The target was a GreA/GreB family elongation factor from Betaproteobacteria.

Target sequence: MLQGAIQVTSFDMDRLFSMIEQLRKNGFPETDNLARLEDELARSEEVPSEQVGADVVTMNSRVLLRDEANGHEMSCTLVFPSDADASANRISVVAPLGTAILGYRVGDVIDWAMPGGVRQYRILKIDYQPEAAGDFHL

Starting minibinder sequence: MDEEVRRVFERYEEELRELFRRVEEAARRLRGASPEERERIFDALERAAAISLLASEYKAMIRELRRRLAQ

Backbone model:
């Protein structure tokens, strides 16, 4: 089984756990989403920011996805919840799609279940990864 | 309340207003929709749910719209 071993940078890990704690403390309503993200992080492989591969989706990465059912492509940026803007495809890491892509690599296929069946998205490329660009503060 | 957390709740409320707008529009379009058009309308709502801070609210509203169509 290779699906559960995502990679997350130490910098992202620290910020993501802190964010989860703060949102729970303040009564954020989407508790199942927070629990799902926390479970993924607990199973992740933590790596230094300087060692993450350029093909890994990290926080603030801009990613091109393809819906494998119809070939439609979507460019999105994976962001912390305070920066979310669905109309600009700035997708929060706590949203279902955001949680699903964090830590995966170019070429990976992401499955999720919908009432109409399983939907698949492929990670086609990463147009911007902060770590690869030397933006270690993002 | 921390400023970053306050900003998250502001985004949540903004998306809640957008959710109501989308659901109202979908309800209107579903009333005369062919089966193929219904699929497209629900598919769009599911995609909106996937990228939303309000995923559970979208799912609840989609479920309600489907229930009304079955009556």
């Amino acid at each position: 089984m290779l699906q559960g071993a995502i990679q997350v940078t130490s910098f992202d890990m620290d910020r993501l756990f802190s964010m989860i704690e703060q949102l729970r403390k303040n009564g954020f309503p989407e508790t199942d989403n927070l629990a799902r993200l926390e479970d993924e992080l607990a199973r992740s492989e933590e790596v230094p920011s300087e060692q993450v591969g350029a093909d890994v989706v990290t926080m603030n990465s801009r990613v091109l996805l393809r819906d494998e059912a119809n070939g439609h492509e979507m460019s999105c940026t994976l962001v912390f919840p305070s920066d979310a803007d669905a109309s600009a495809n700035r997708i929060s890491v706590v949203a279902p799609l955001g949680t699903a892509i964090l830590g995966y690599r170019v070429g990976d296929v992401i499955d999720w279940a919908m009432p109409g069946g399983v939907r698949q998205y492929r990670i086609l490329k990463i147009d911007y990864q902060p770590e690869a660009a030397g933006d270690f503060h993002l | 309340m921390d400023e970053e957390v306050r900003r998250v709740f502001e985004r949540y409320e903004e998306e809640l207003r957008e959710l109501f707008r989308r659901v109202e529009e979908a309800a209107r379009r579903l009333r005369g929709a062919s089966p193929e058009e219904r699929e497209r309308i629900f598919d769009a709502l599911e995609r909106a749910a996937a990228i939303s801070l309000l995923a559970s609210e979208y799912k609840a509203m989609i479920r309600e719209l489907r229930r009304r169509l079955a009556q």

All structures and outcomes described here were computed, not measured, with each predicted complex assessed at its binding interface.

## Step 1: I51V

I51V shortened a side chain in the binder's second helix that lay against target A86, I91 and L97. The variant ranked higher and became the template for further changes. V51 retained only the I91 contact, so the smaller branched residue may simply have fitted this hydrophobic patch more comfortably.

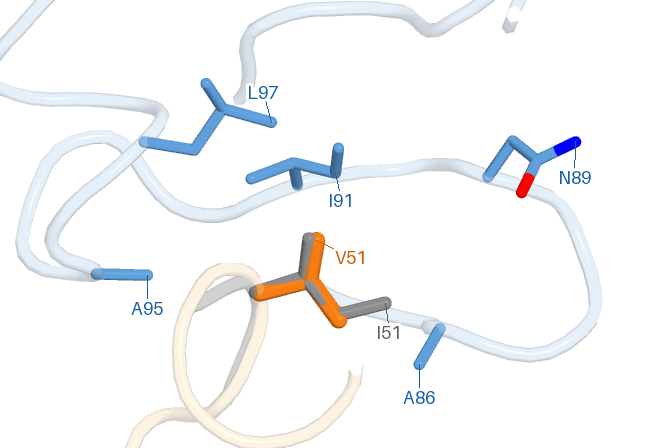
I51V beside target A86, N89, I91, A95 and L97, with the old side chain gray, the new one orange and target residues blue. Dashes in these pictures mark polar contacts in a single prediction; the text follows the consensus of the predictions, so the two can differ.

## Step 2: E57L

In the binder's third helix, E57L replaced a glutamate that only grazed target E30. The result was a large predicted loss, and E57 was kept. Leucine found no stable partner on the target. The contacts did not explain the loss, although exposing a hydrophobic residue to solvent may have contributed.

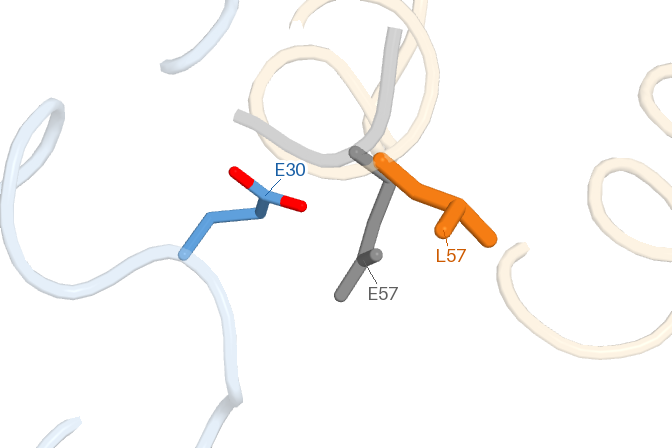
E57L near target E30.

## Step 3: R11I

R11I removed a first-helix arginine that hydrogen-bonded to the backbone of target S82 and A84. Predicted affinity increased, and the change was carried forward. Isoleucine rested against the same two residues, suggesting that compact nonpolar packing served better here than hydrogen bonds from a long, flexible side chain.

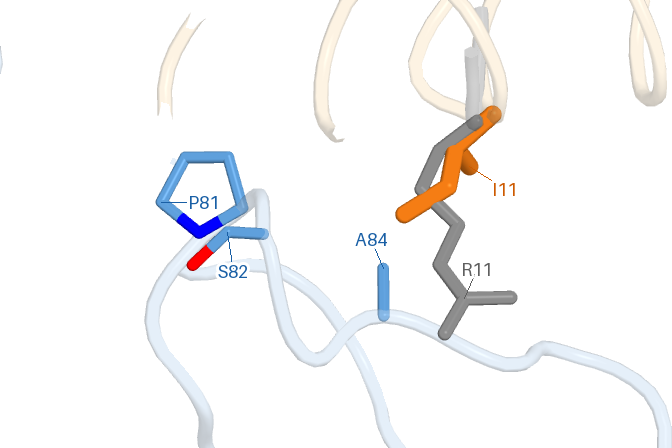
R11I with target P81, S82 and A84.

## Step 4: F42L/E57V/K59M

Of the binder residues altered by F42L/E57V/K59M, F42 had no persistent target contact, E57 now sat near the like-charged target E30, and K59 leaned on target M114 and P115. The combination ranked about level with the template and was not adopted. M59 preserved both contacts, plausibly because methionine resembles the aliphatic stem of lysine. L42 remained off the interface, and V57 scarcely reached E30.

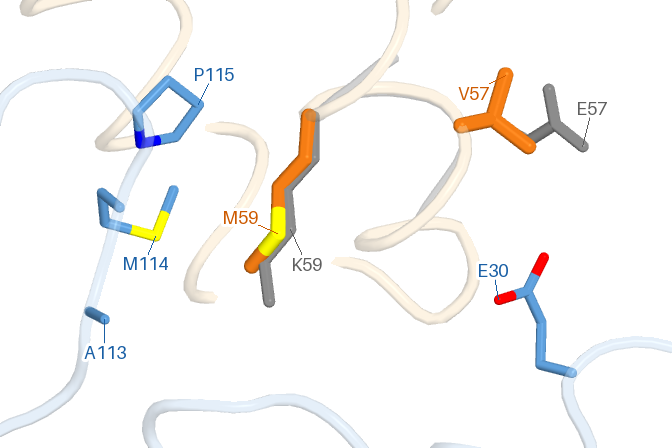
K59M and E57V with target E30, A113, M114 and P115.

## Step 5: I11K

I11K placed a positive charge where the binder's isoleucine met target S82 and A84. It underperformed in silico, so I11 stayed. Lysine touched target S82, D83 and A84 and hydrogen-bonded to the A84 backbone, while binder F9 reached target G27. These additions may not have repaid the cost of ordering and partly desolvating a charged side chain.

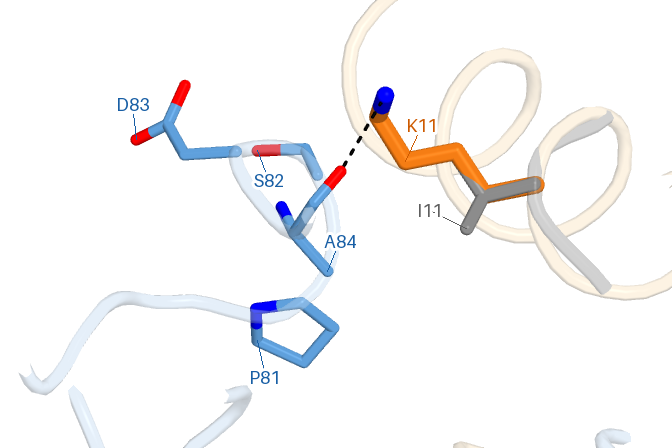
I11K beside target P81, S82, D83 and A84.

## Step 6: E4A

E4A truncated a first-helix glutamate that, in this template, only brushed target S82. The change was predicted to be harmless but was not retained. Alanine made similarly marginal contact, implying that the carboxylate contributed little.

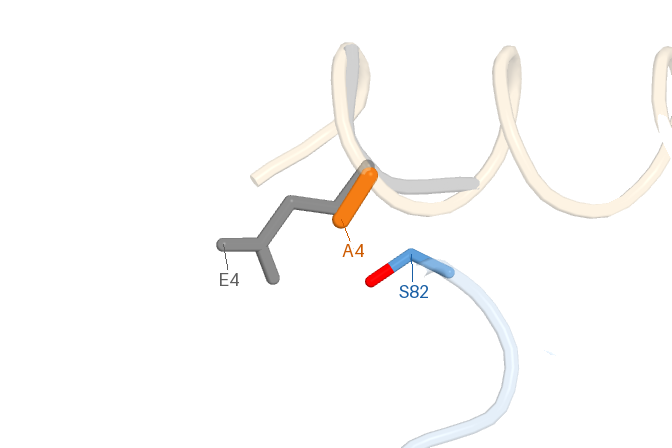
E4A near target S82.

## Step 7: E57V

Made alone, E57V removed the binder's negative charge beside target E30. Predicted affinity decreased, and the template stood. Valine hardly touched E30, and any relief from repulsion was apparently outweighed, perhaps by placing a nonpolar group in polar surroundings. The neutral result of step 4 hinted that the accompanying changes had offset this cost.

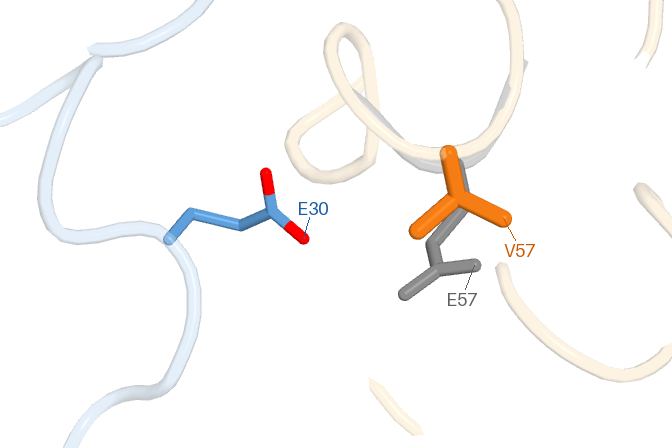
E57V near target E30.

## Step 8: I11R/R40E/A55G

I11R/R40E/A55G involved all three binder helices. I11 had contacted target S82 and A84, R40 had no lasting partner on the target, and A55 sat against target P96. This variant ranked far lower and was discarded. R11 hydrogen-bonded to the A84 backbone, E40 stayed off the interface, and G55 only skimmed target E30, N33 and P96. Reversing step 3 and putting a flexible glycine in a helix were both plausible costs, though their effects were not separated.

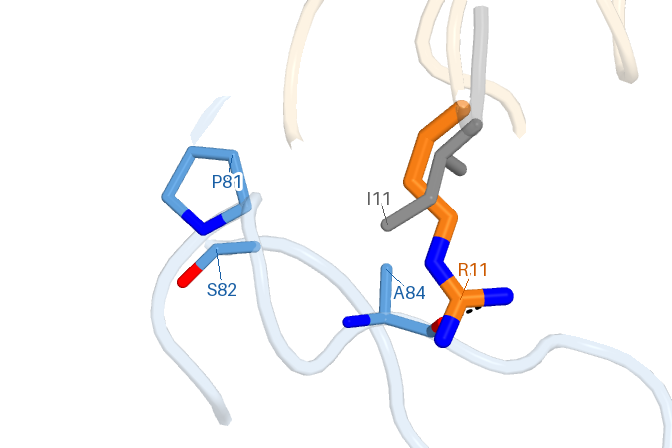
I11R with target P81, S82 and A84.

## Step 9: V5T

V5T introduced a hydroxyl where the binder's first helix met target N26. Predicted affinity was essentially unchanged, and the template kept valine. Threonine, which has nearly the same shape, maintained the contact. Binder M1 also reached target N26, and binder F9 reached target G27, without evident benefit.

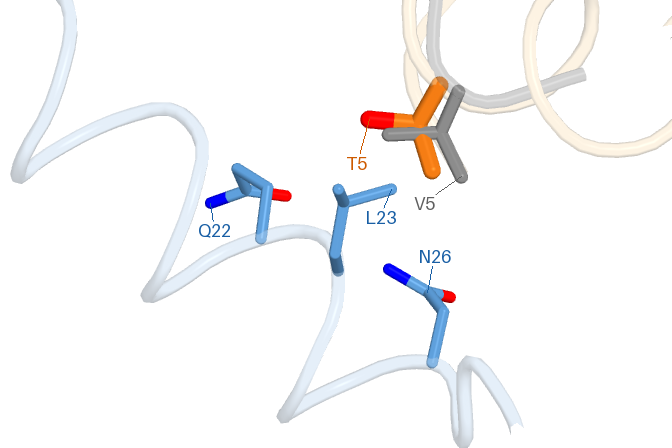
V5T with target Q22, L23 and N26.

## Step 10: A50L/L54A

A50L/L54A enlarged one binder side chain and trimmed another. A50, in the second helix, touched target W112 and shared a backbone hydrogen bond with target L97, while L54, in the following loop, grazed target E30. The pair produced a predicted gain and entered the template.

L50 kept both interactions and extended to target Y121, whereas A54 remained peripheral. Elsewhere, binder Y12 gained contact with target E30, and binder K59 lost target P115. Fuller packing against the two aromatic residues was the likeliest explanation, but neither change was tested alone.

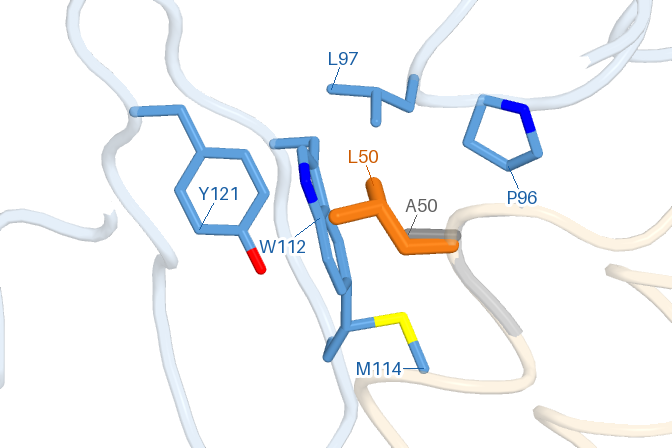
A50L among target P96, L97, W112, M114 and Y121.

## Step 11: R66Y

Late in the binder's third helix, R66Y replaced an arginine that barely reached target P115 and G116. The ranking hardly moved, and R66 remained. Tyrosine settled against both residues, suggesting that additional packing at this edge of the interface was worth little.

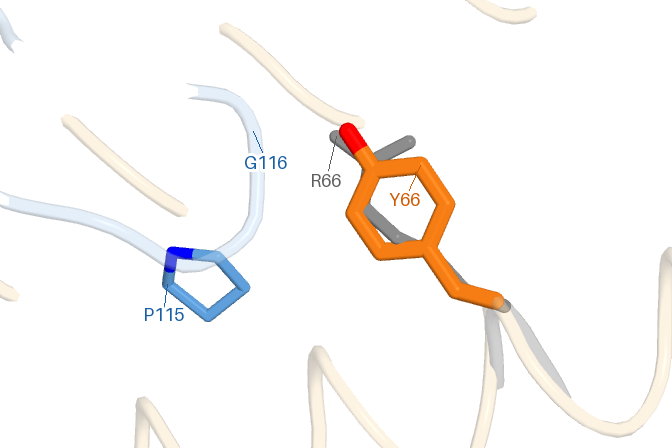
R66Y beside target P115 and G116.

## Step 12: F9L/A55K

F9L/A55K altered the binder's phenylalanine against target N26 and F28 and its alanine against target P96. Together the changes were predicted to be harmful, and both were dropped. L9 held only F28, while K55 still touched P96. Binder V5 gained target Q22, but binder L53 lost target S92. Either the missing aromatic ring or the bulkier, charged lysine could have been responsible.

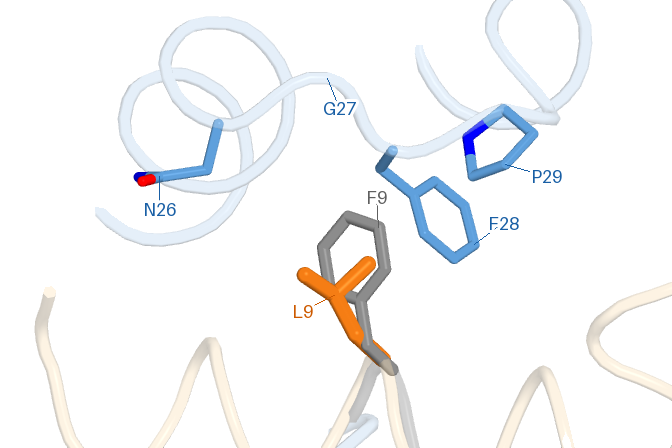
F9L with target N26, G27, F28 and P29.

## Step 13: V5T/L50M/L53H

V5T/L50M/L53H changed three interface residues of the binder. V5 lay against target N26, L50 against target W112 and Y121 with its backbone bonded to L97, and the loop residue L53 against target S92. The variant outperformed the template in silico and replaced it.

M50 kept the backbone bond and gave up Y121, spreading across target P96, L97, W112, M114 and R119. H53 hydrogen-bonded to S92 and also contacted target F28, P81 and V94. T5 stayed on N26, and binder K59 recovered target P115. Since V5T had been neutral earlier, the gain probably came from the flexible methionine conforming to a largely hydrophobic surface, the histidine combining ring packing with a polar bond, or both.

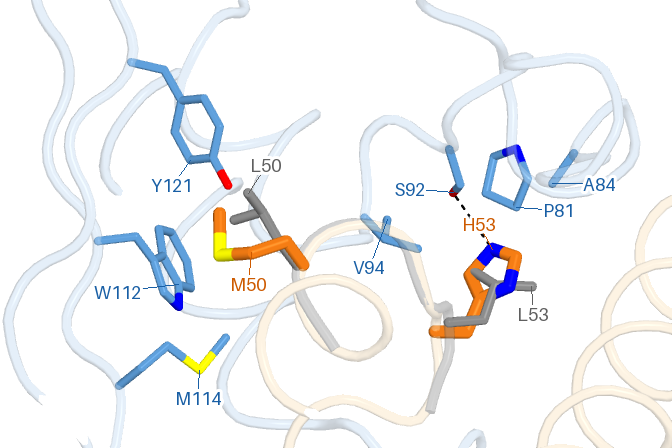
L50M and L53H among target P81, A84, S92, V94, W112, M114 and Y121.

## Step 14: I11K

I11K recurred on a template whose isoleucine contacted only target S82. This time there was neither a predicted gain nor a loss, and I11 was kept. Lysine touched S82 and A84 of the target and again bonded to the A84 backbone. The contrast with step 5 may have arisen because isoleucine now had less packing to lose.

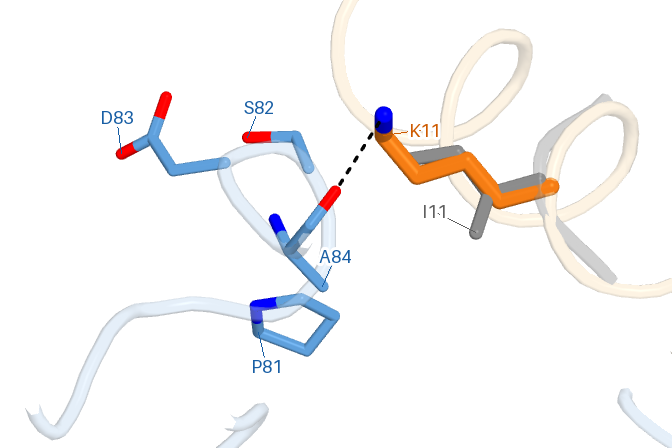
I11K with target P81, S82, D83 and A84.

## Step 15: A49M

A49M lengthened a second-helix side chain resting on target M114. The variant performed comparably in silico and was set aside. Methionine found no further partner. Binder E4 gained a hydrogen bond to target S82, but binder M50 and K59 lost target R119 and M114, respectively, so the extra bulk seemed merely to redistribute contacts.

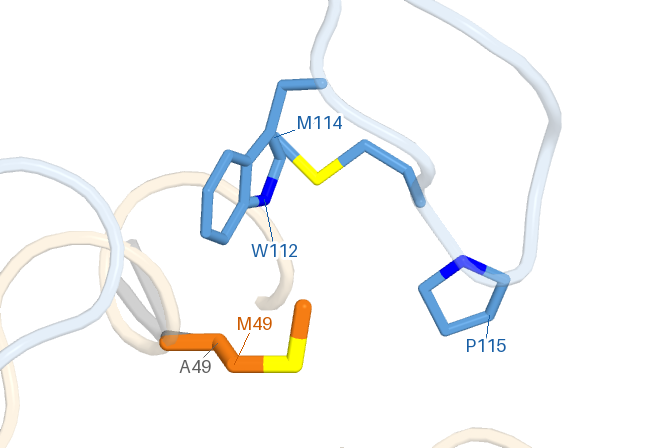
A49M beside target W112, M114 and P115.

## Step 16: A54K/E57L

A54K/E57L replaced two binder residues in only glancing contact with target E30. The pair ranked lower and was not carried forward. K54 formed no salt bridge with E30, and L57 had no stable target contact. Farther away, binder M50 lost target P96 and R119, and binder D43 approached the like-charged target D67. The loss agreed with step 2, although a contribution from lysine could not be excluded.

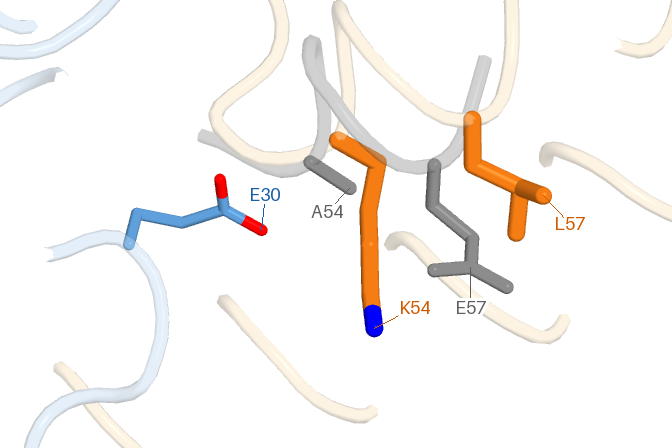
A54K and E57L near target E30.

## Step 17: E4A/A54V/A55G

Before E4A/A54V/A55G, binder E4 and A54 lightly touched target S82 and E30, respectively, and A55 rested on target P96. A predicted loss followed, leaving the template unchanged. A4 and V54 remained marginal, G55 lost P96, and binder A49 and M50 both lost target M114. E4A had been harmless alone, so the likelier causes were the missing methyl group at position 55 or the branched valine in the loop.

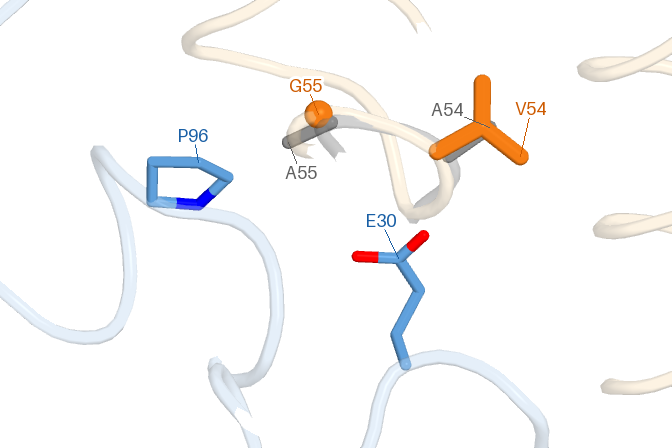
A55G and A54V with target E30 and P96.

## The final design

The best design was the template from step 13, which differed from the start by V5T/R11I/A50M/I51V/L53H/L54A. It ranked far higher than the starting binder, and its interface was predicted with confidence.

Final sequence: MDEETRRVFEIYEEELRELFRRVEEAARRLRGASPEERERIFDALERAAMVSHAASEYKAMIRELRRRLAQ

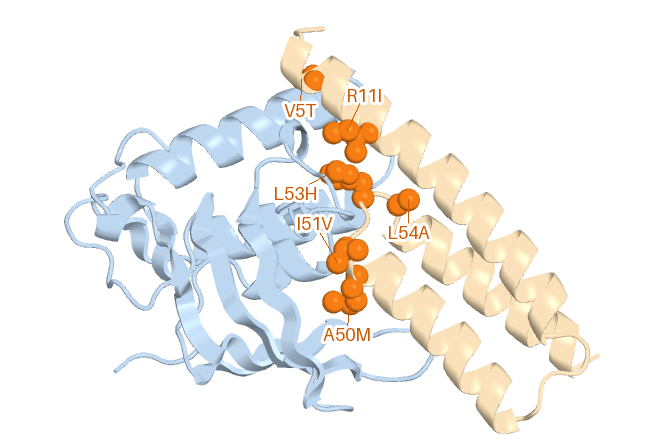
The final complex, with the target pale blue, the binder pale orange and side chains that differ from the start as orange spheres.

## What the predictions favored

At the center of the interface, the predictions favored a long, adaptable hydrophobic residue at binder position 50, covering target P96, L97, W112 and M114 while its backbone bonded to L97. Histidine at position 53 supplied both a ring and a hydrogen bond to target S92, though both residues arrived in combined changes. Between them, valine was preferred to isoleucine at position 51, against target I91.

Along the binder's first helix, V8 and the aromatic F9 and Y12 gathered around target F28, and isoleucine at position 11 matched or surpassed the positively charged alternatives. On the other helices, acidic D43 and E46 paired with target R119 and S56 hydrogen-bonded to target E30, although these three were never varied. A55 supplied a methyl group against target P96, and K59 a long stem against target M114 and P115.

The predictions generally disfavored hydrophobic replacements for binder E57, despite its scant contact, as well as combinations that put glycine at position 55 or paired lysine there with the loss of the F9 ring. Larger or more closely packed side chains at positions 49 and 66 offered no predicted advantage.